# Fitting a helical minibinder to an ABC transporter protein

An exposed hydrophobic patch with charged edges asks two things of a binder: cover the nonpolar side chains, and meet the surrounding charges with compatible chemistry. This site, on an ABC transporter ATP-binding protein from Bacilli, presents leucines, tryptophans and a proline, mostly on helices, alongside arginines and a lysine.

Target sequence, possibly one domain of the protein: MDIPLFPEQPGQVSNGARWHARLAILLSAPLNWLPPSMIEKILSRLTRSYPSASKEQVQVIRDAVCTVSKRCRSQEGCLRRSLAVVVATWLKRRSVSWCTGYALEPFRAHAWVELNGVPVGEPDEISLYSKVISVPNFGEEIAEKYGE

Starting minibinder, 94 residues: MSLRDLSPEQLRRLRRRVYRHGRAGSPFARRLFDDADDMSPEELFRAWFIERMVDEFAALQGLDEEEVAEAAEEFLDELDEEELRELFEAFMDN

Modelled complex:
């Protein structure tokens, strides 16, 4: 079974948020063509530069991305969506973790974002996935280093 | 691989896009138009990318042109030569 997509909520996404999401989608789009190791390297630079975003901020960004892009809303678009969310968060001088993983029976690959180890905007079925790549964000790194 | 290794056809396509987007009214557009023949392929692509982002967002509002240009430039600065070449190829296909 495919992971369900969040329907857009048009009354909650401002015009400013929509245009911010379009910029992030445009900037992040070519990342989809790169090998996973190169994506990981680039995102590691982006996520270490700024403190962690709030869950609410990431959710607003994710909603805006899904509002303006049918491809990012779609089942096939999880990679595109997750990359756009990371770049959009970076544009706001904040960071979010980026993750990829797989589930079995049947085999399914997925990409998503997390804060403090918690997926943002994913259905409960995300618990079936085993992570392969996890790119931490600055806030998580700082908390671990200085006194967790 | 870098933008130094563009084929003559790829370079011609880049130059046509640069001249099409090199419009009066912004510092990037004026400099791009006046200096294009002296620019390396990397400089040309970087300038074109930034101007396209400015054009895409200035007409639609939300951020001023300078903020958009800075964001685009900062994004490009995160890429190494190979990554920048891959970015170029992605945009030429779209």
């Amino acid at each position: 079974m495919d992971i369900p997509l969040f329907p857009e909520q048009p009354g909650q996404v401002s015009n400013g948020a929509r245009w911010h999401a379009r910029l992030a989608i445009l900037l992040s789009a070519p990342l989809n063509w790169l090998p996973p190791s190169m994506i990981e390297k680039i995102l590691s630079r982006l996520t270490r530069s700024y403190p962690s975003a709030s869950k609410e901020q990431v959710q607003v960004i994710r909603d805006a991305v899904c509002t303006v892009s049918k491809r990012c809303r779609s089942q096939e678009g999880c990679l595109r969506r997750s990359l756009a969310v990371v770049v959009a968060t970076w544009l706001k001088r904040r960071s979010v973790s980026w993750c990829t993983g797989y589930a079995l029976e049947p085999f399914r690959a997925h990409a998503w974002v997390e804060l403090n180890g918690v997926p943002v905007g994913e259905p409960d079925e995300i618990s079936l996935y085993s992570k392969v790549i996890s790119v931490p964000n600055f806030g998580e790194e700082i908390a671990e280093k200085y006194g967790e | 691989m870098s933008l130094r290794d563009l084929s003559p056809e790829q370079l011609r396509r880049l130059r046509r896009r640069v001249y099409r987007h090199g419009r009066a009214g912004s510092p990037f557009a004026r400099r791009l138009f006046d200096d294009a023949d002296d620019m390396s392929p990397e400089e040309l692509f970087r300038a074109w990318f930034i101007e396209r982002m400015v054009d895409e967002f200035a007409a639609l509002q939300g951020l001023d042109e300078e903020e958009v240009a800075e964001a685009a430039e900062e994004f490009l600065d995160e890429l190494d030569e190979e990554e920048l070449r891959e970015l170029f190829e992605a945009f030429m296909d779209n």

All structures and binding effects described here are computed predictions rather than experimental measurements. Each design is made from the parent, meaning the best design so far, and compared with it. Substitutions are always in the binder, and the partners they touch are always in the target.

## Design 1

Problem: Glu78 touches target Leu46 and makes a backbone hydrogen bond with Arg45. Glu83 lies against Met38 and Ile42 and forms a salt bridge with Arg45, while Leu87 covers Pro30. What follows from changing glutamate 78 to tyrosine, glutamate 83 to lysine and leucine 87 to valine?

Solution: The calculation strongly disfavors the design and gives no reliable placement. Lysine may repel target Arg45, though any of the substitutions could contribute.

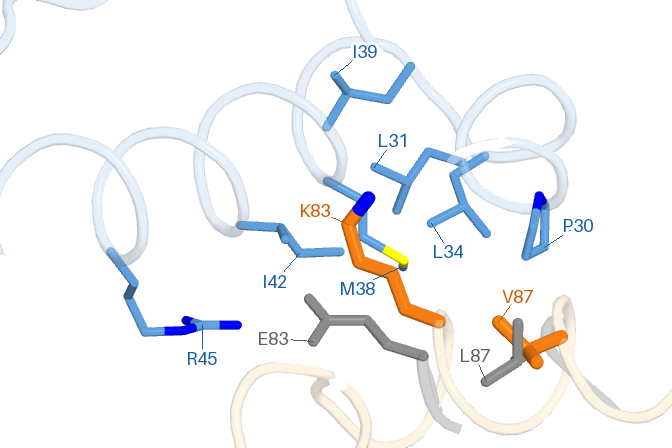
Glutamate 83 to lysine and leucine 87 to valine, overlaid on the parent's pose near target Pro30 and Arg45, with old side chains gray, new ones orange and target residues blue. The close-ups each come from a single predicted structure, whose polar contacts are dashed; some don't hold up in repeat predictions, and the text doesn't count them.

## Design 2

Problem: Phe49, in helix 3, rests on target Leu27, and loop residue Gln61 grazes Trp19. What happens on changing phenylalanine 49 to proline and glutamine 61 to isoleucine?

Solution: The design scores below the parent, and its position is uncertain. Proline removes an aromatic surface and may also distort the helix.

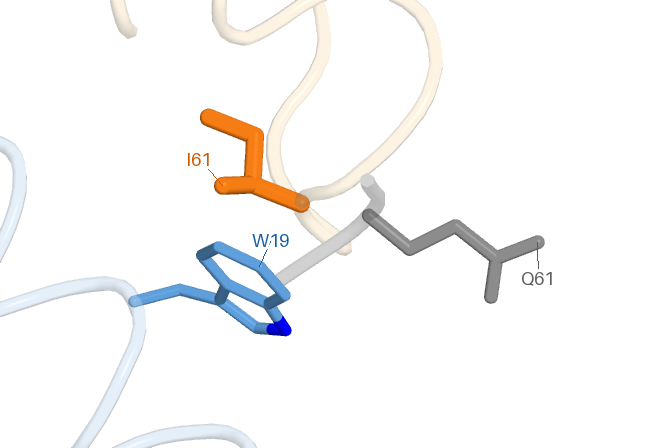
Glutamine 61 to isoleucine, overlaid on the parent's pose beside target Trp19.

## Design 3

Problem: Glu74, Asp80 and Glu83 form salt bridges with target Arg93, Lys41 and Arg45, respectively. How does the binder fare with glutamate 74 to aspartate, aspartate 80 to glutamine and glutamate 83 to phenylalanine?

Solution: It comes out behind in the prediction, without a dependable pose. Removing two negative charges opposite basic residues is a plausible cause.

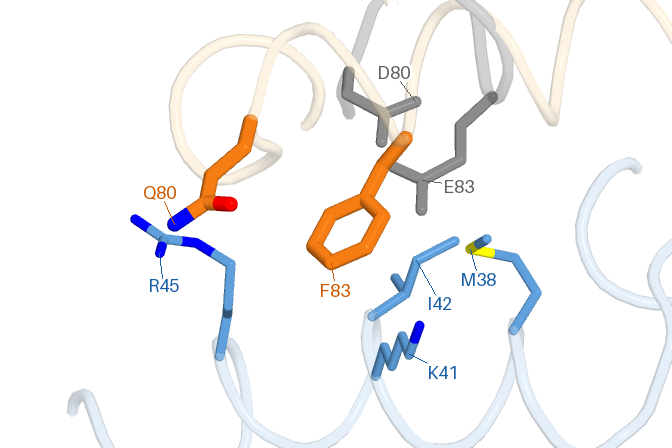
Glutamate 83 to phenylalanine and aspartate 80 to glutamine, near target Lys41 and Arg45.

## Design 4

Problem: Leu87 and Phe91, a turn apart in helix 5, both touch target Pro30. What is the effect of leucine 87 to isoleucine with phenylalanine 91 to valine?

Solution: The pair is predicted to stabilize the complex greatly, and this design becomes the parent. Both residues retain Pro30, and Ile87 also reaches target Leu34. These branched side chains may fit the nonpolar surface more closely, but their contributions cannot be separated.

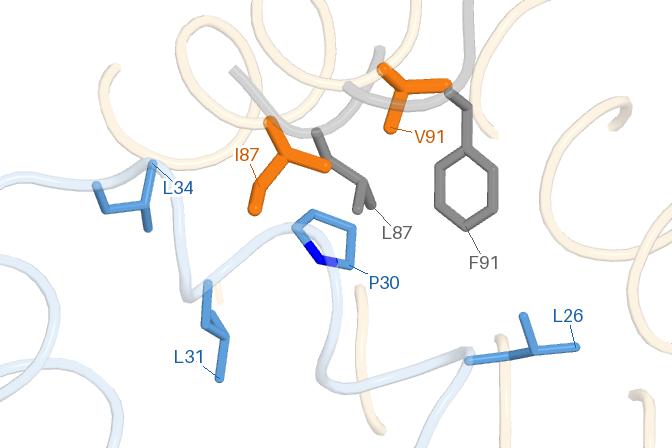
Leucine 87 to isoleucine and phenylalanine 91 to valine, around target Pro30 and Leu34.

## Design 5

Problem: Met53, in helix 3, covers target Leu26 and Leu27, while Glu83 meets Met38, Ile42 and Arg45. What do methionine 53 to serine and glutamate 83 to valine do?

Solution: The design is less likely to bind, by the model. Ser53 only brushes the leucines, and Val83 keeps just Ile42. Although Glu78 now pairs with Arg45, the shorter side chains probably surrender too much contact.

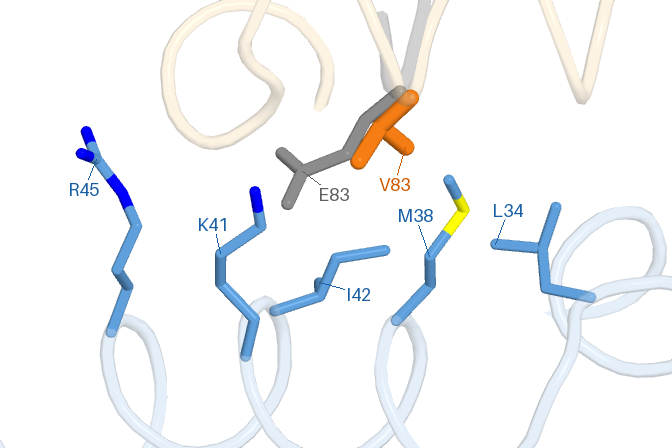
Glutamate 83 to valine, facing target Met38, Ile42 and Arg45.

## Design 6

Problem: Met53 touches target Leu26 and Leu27, Phe57 spans Trp19, Arg22, Leu23 and Leu26, and Val91 sits on Pro30. What comes of methionine 53 to glutamine, phenylalanine 57 to leucine and valine 91 to methionine?

Solution: This design comes out far ahead in the prediction, and all three substitutions carry forward. Gln53 keeps Leu27, Leu57 gives up only Trp19, and Met91 stays on Pro30. Binder Leu60, Glu67 and Val68 gain contacts with Arg22, Trp19 and Leu23, respectively. Removing the bulky ring may let these neighbors settle closer, though no single substitution can take the credit.

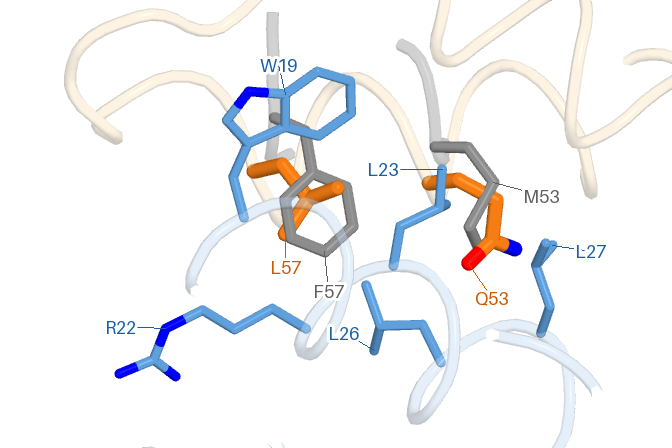
Phenylalanine 57 to leucine and methionine 53 to glutamine, along target Trp19, Arg22, Leu23, Leu26 and Leu27.

## Design 7

Problem: Arg13, in helix 1, has no lasting target contact, whereas Glu74, in helix 4, touches target Trp90 and pairs with Arg93. What results from arginine 13 to glutamate and glutamate 74 to aspartate?

Solution: The design scores about level with the parent, which stays. Asp74 keeps Trp90 but loses the salt bridge, suggesting that this charge pair contributes little.

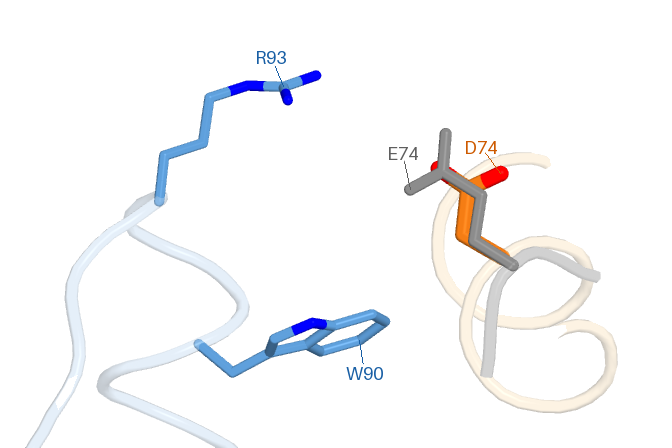
Glutamate 74 to aspartate, beside target Trp90 and Arg93.

## Design 8

Problem: His21 has no consistent partner, Glu74 meets target Trp90 and Arg93, and loop residue Leu79 touches Ile42. How do histidine 21 to glutamine, glutamate 74 to aspartate and leucine 79 to phenylalanine fare?

Solution: The prediction hardly moves, and the parent is retained. The Arg93 bridge disappears again and nearby contacts shift, but Phe79 still touches Ile42, so this loop position seems to have room for a ring.

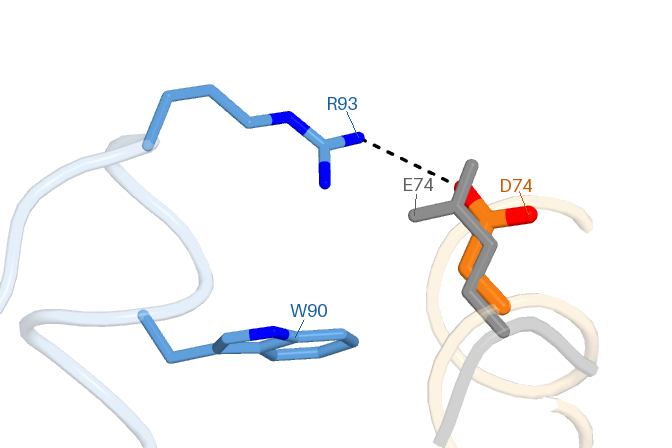
Glutamate 74 to aspartate, with target Trp90 and Arg93.

## Design 9

Problem: Glu74 pairs with target Arg93, and Glu83 with Arg45. What if glutamate 74 to aspartate accompanies glutamate 83 to phenylalanine?

Solution: The combination is predicted to destabilize the complex. Phe83 lies against target Met38, Lys41 and Ile42 but cannot form a salt bridge, and Asp80 pairs with Arg45 instead. Since Asp74 is tolerated in designs 7 and 8, losing Glu83 is the likelier cause.

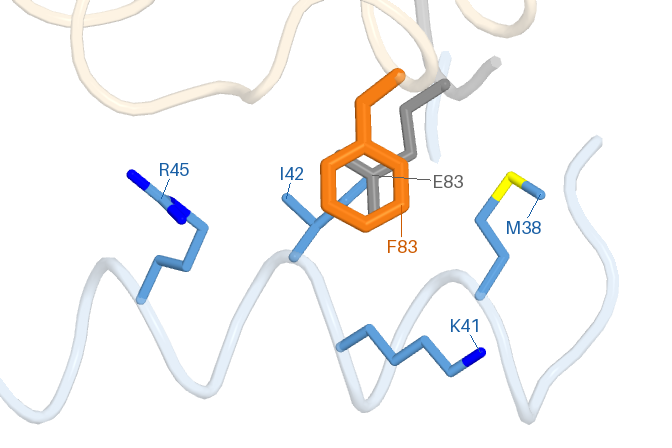
Glutamate 83 to phenylalanine, among target Met38, Lys41, Ile42 and Arg45.

## Design 10

Problem: Val54, in helix 3, makes no regular target contact, Gln61 skims target Asn15, and Glu74 meets Trp90 and Arg93. What follows from valine 54 to serine, glutamine 61 to aspartate and glutamate 74 to aspartate?

Solution: The design scores far below the parent. Gln53 moves from Leu27 to Leu26 and Pro30, Leu57 loses Leu23, Leu60 loses Arg22, and Asp74 scarcely reaches Trp90. Ser54 or Asp61 may alter how helix 3 sits on the target.

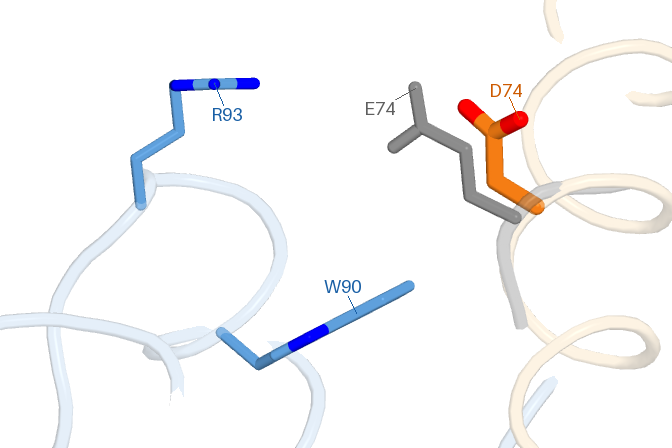
Glutamate 74 to aspartate, near target Trp90 and Arg93.

## Design 11

Problem: Gln53 rests on target Leu27, and Glu82, in helix 5, on Met38. What happens when each is shortened by one carbon, glutamine 53 to asparagine and glutamate 82 to aspartate?

Solution: By the model, binding becomes much less likely. Asn53 only grazes Leu23, Leu26 and Leu27, and Asp82 hardly meets Met38. Because the functional groups are unchanged, reach probably matters at one or both positions.

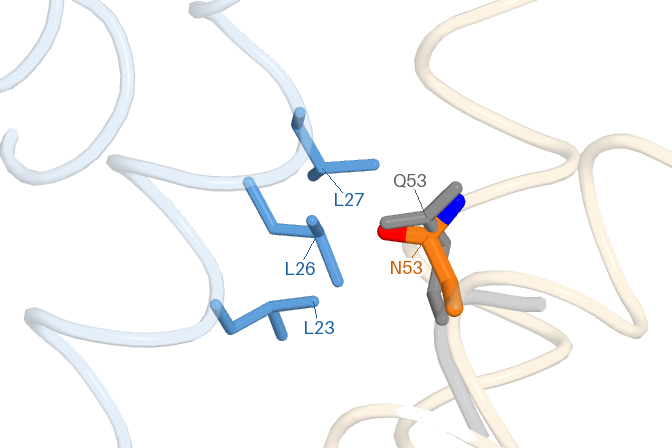
Glutamine 53 to asparagine, opposite target Leu23, Leu26 and Leu27.

## Design 12

Problem: Glu67 touches target Trp19, Glu74 meets Trp90 and Arg93, and Glu86 lies against Met38. What is the effect of glutamate 67 to glutamine, glutamate 74 to leucine and glutamate 86 to asparagine?

Solution: The calculation shows no clear preference, so the parent remains. Leu74 keeps Trp90, Asn86 keeps Met38, and Gln67 just brushes Trp19. These three negative charges appear dispensable.

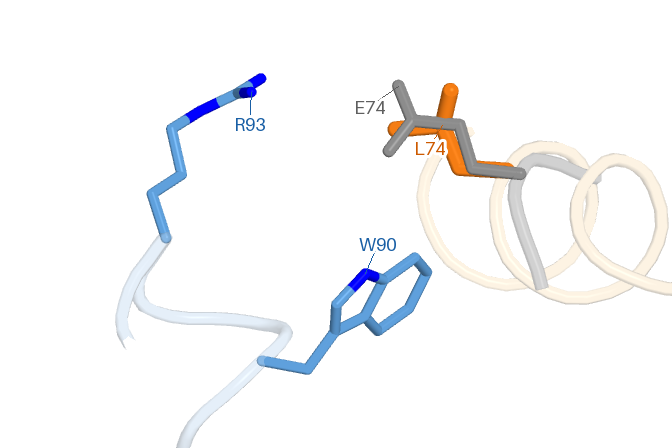
Glutamate 74 to leucine, beside target Trp90 and Arg93.

## Design 13

Problem: Glu56 touches target Leu26, Gln61 grazes Asn15, and Glu83 meets Met38, Ile42 and Arg45. What comes of three aromatic substitutions, glutamate 56 to tyrosine, glutamine 61 to phenylalanine and glutamate 83 to tyrosine?

Solution: The design falls far behind in the prediction, with no trustworthy placement. Crowding by the rings or loss of the Arg45 salt bridge could be responsible.

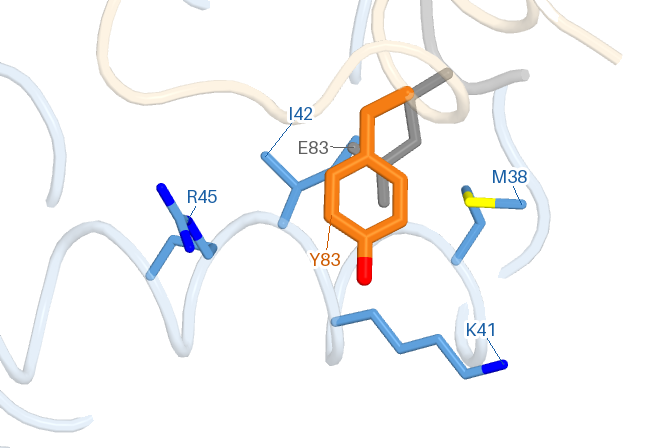
Glutamate 83 to tyrosine, near target Met38, Lys41, Ile42 and Arg45.

## Design 14

Problem: Glu56 lies on target Leu26, while Ala71, in helix 4, lightly contacts Leu23, Leu27, Trp90 and Leu91. What do glutamate 56 to arginine and alanine 71 to serine do?

Solution: Predicted stability is essentially unchanged, and neither is kept. Arg56 still touches Leu26, Ser71 retains the light contacts, and Glu67 gains a hydrogen bond to target His20. Position 56 may work through its carbon chain, whatever its charge.

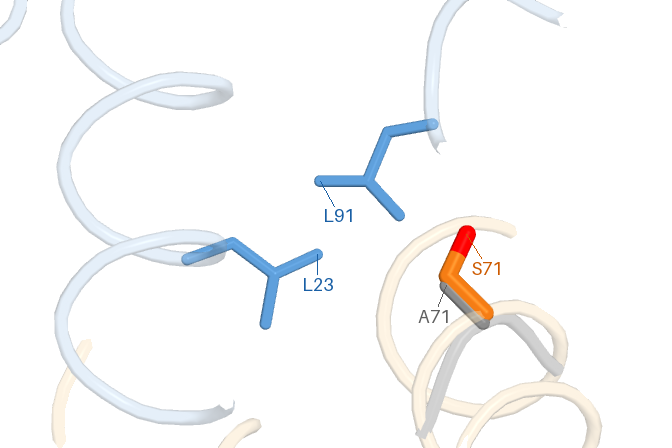
Alanine 71 to serine, near target Leu23 and Leu91.

## Design 15

Problem: Loop residue Asp64 skims target Trp19, Leu79 touches Ile42, and Glu86 touches Met38. How does the binder respond to aspartate 64 to glutamate, leucine 79 to methionine and glutamate 86 to aspartate?

Solution: It is disfavored by the calculation. Met79 and Asp86 keep their partners, but Glu64 and Glu67 are off Trp19, and Leu57 and Leu60 lose Arg22. Loosening at that end of the site may explain the decline.

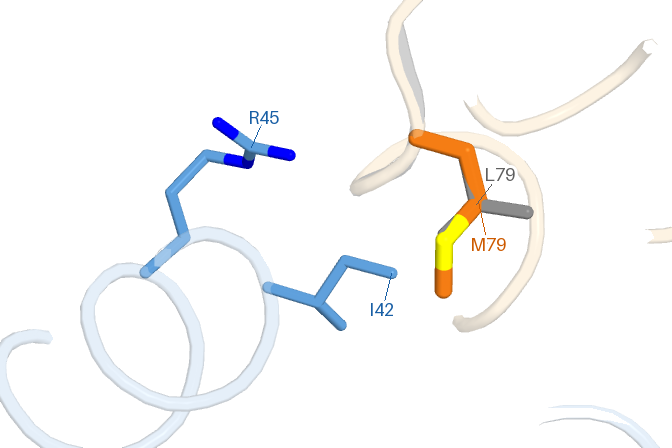
Leucine 79 to methionine, beside target Ile42 and Arg45.

## Design 16

Problem: Loop residue Leu60 covers target Trp19 and Arg22, Ala72 brushes Leu27, and Glu74 meets Trp90 and Arg93. What results from leucine 60 to tyrosine, alanine 72 to threonine and glutamate 74 to glutamine?

Solution: The design scores about the same as the parent and is not adopted. Tyr60 adds target Arg18, Thr72 settles against Leu27, and Gln74 keeps only Trp90. The contacts alone do not explain why the extra packing brings no gain.

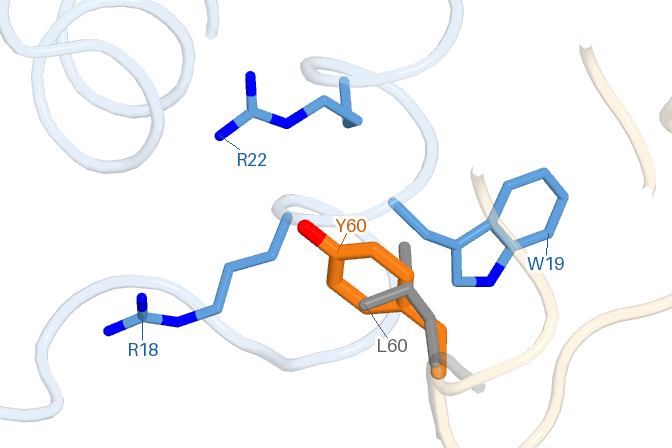
Leucine 60 to tyrosine, with target Arg18, Trp19 and Arg22.

## What the predictions favor

Design 6 is the best overall and scores far above the start. It carries methionine 53 to glutamine, phenylalanine 57 to leucine, leucine 87 to isoleucine and phenylalanine 91 to methionine, and its interface is modelled with confidence.

Final sequence: MSLRDLSPEQLRRLRRRVYRHGRAGSPFARRLFDDADDMSPEELFRAWFIERQVDELAALQGLDEEEVAEAAEEFLDELDEEELREIFEAMMDN

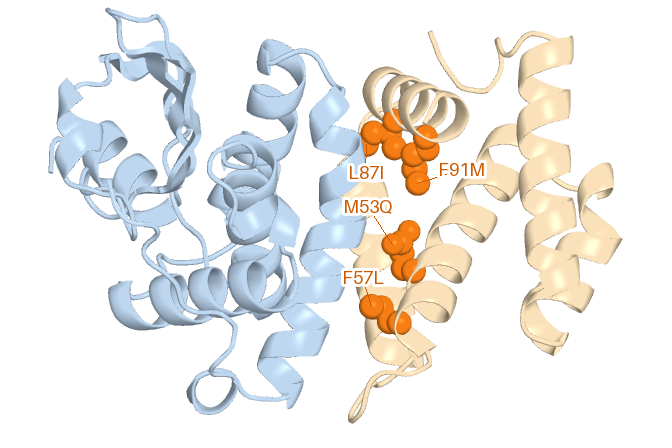
The final complex, with the target pale blue, the binder pale orange and side chains that differ from the start as orange spheres.

The predictions favor medium-sized, nonaromatic side chains at four binder positions: Gln53 and Leu57 over the target's Leu23, Leu26 and Leu27, and Ile87 and Met91 around its Pro30. These arrive in groups, so their individual worth is uncertain. Binder Phe49 and Phe75 supply aromatic packing on target Leu27, while Leu60 and Val68 cover Trp19.

At the charged edge, the calculation favors glutamate at binder position 83, where it combines packing on target Met38 and Ile42 with a salt bridge to Arg45. Every design replacing it falls behind, although none changes it alone. Charge seems less important at positions 56 and 74, where different side chains maintain contact with target Leu26 and Trp90, respectively.

With the same caution about grouped substitutions, the predictions argue against short side chains at binder positions 53 and 82, proline within helix 3, replacement of Gln61, and changes that draw Leu57 and Leu60 away from target Arg22 and Leu23.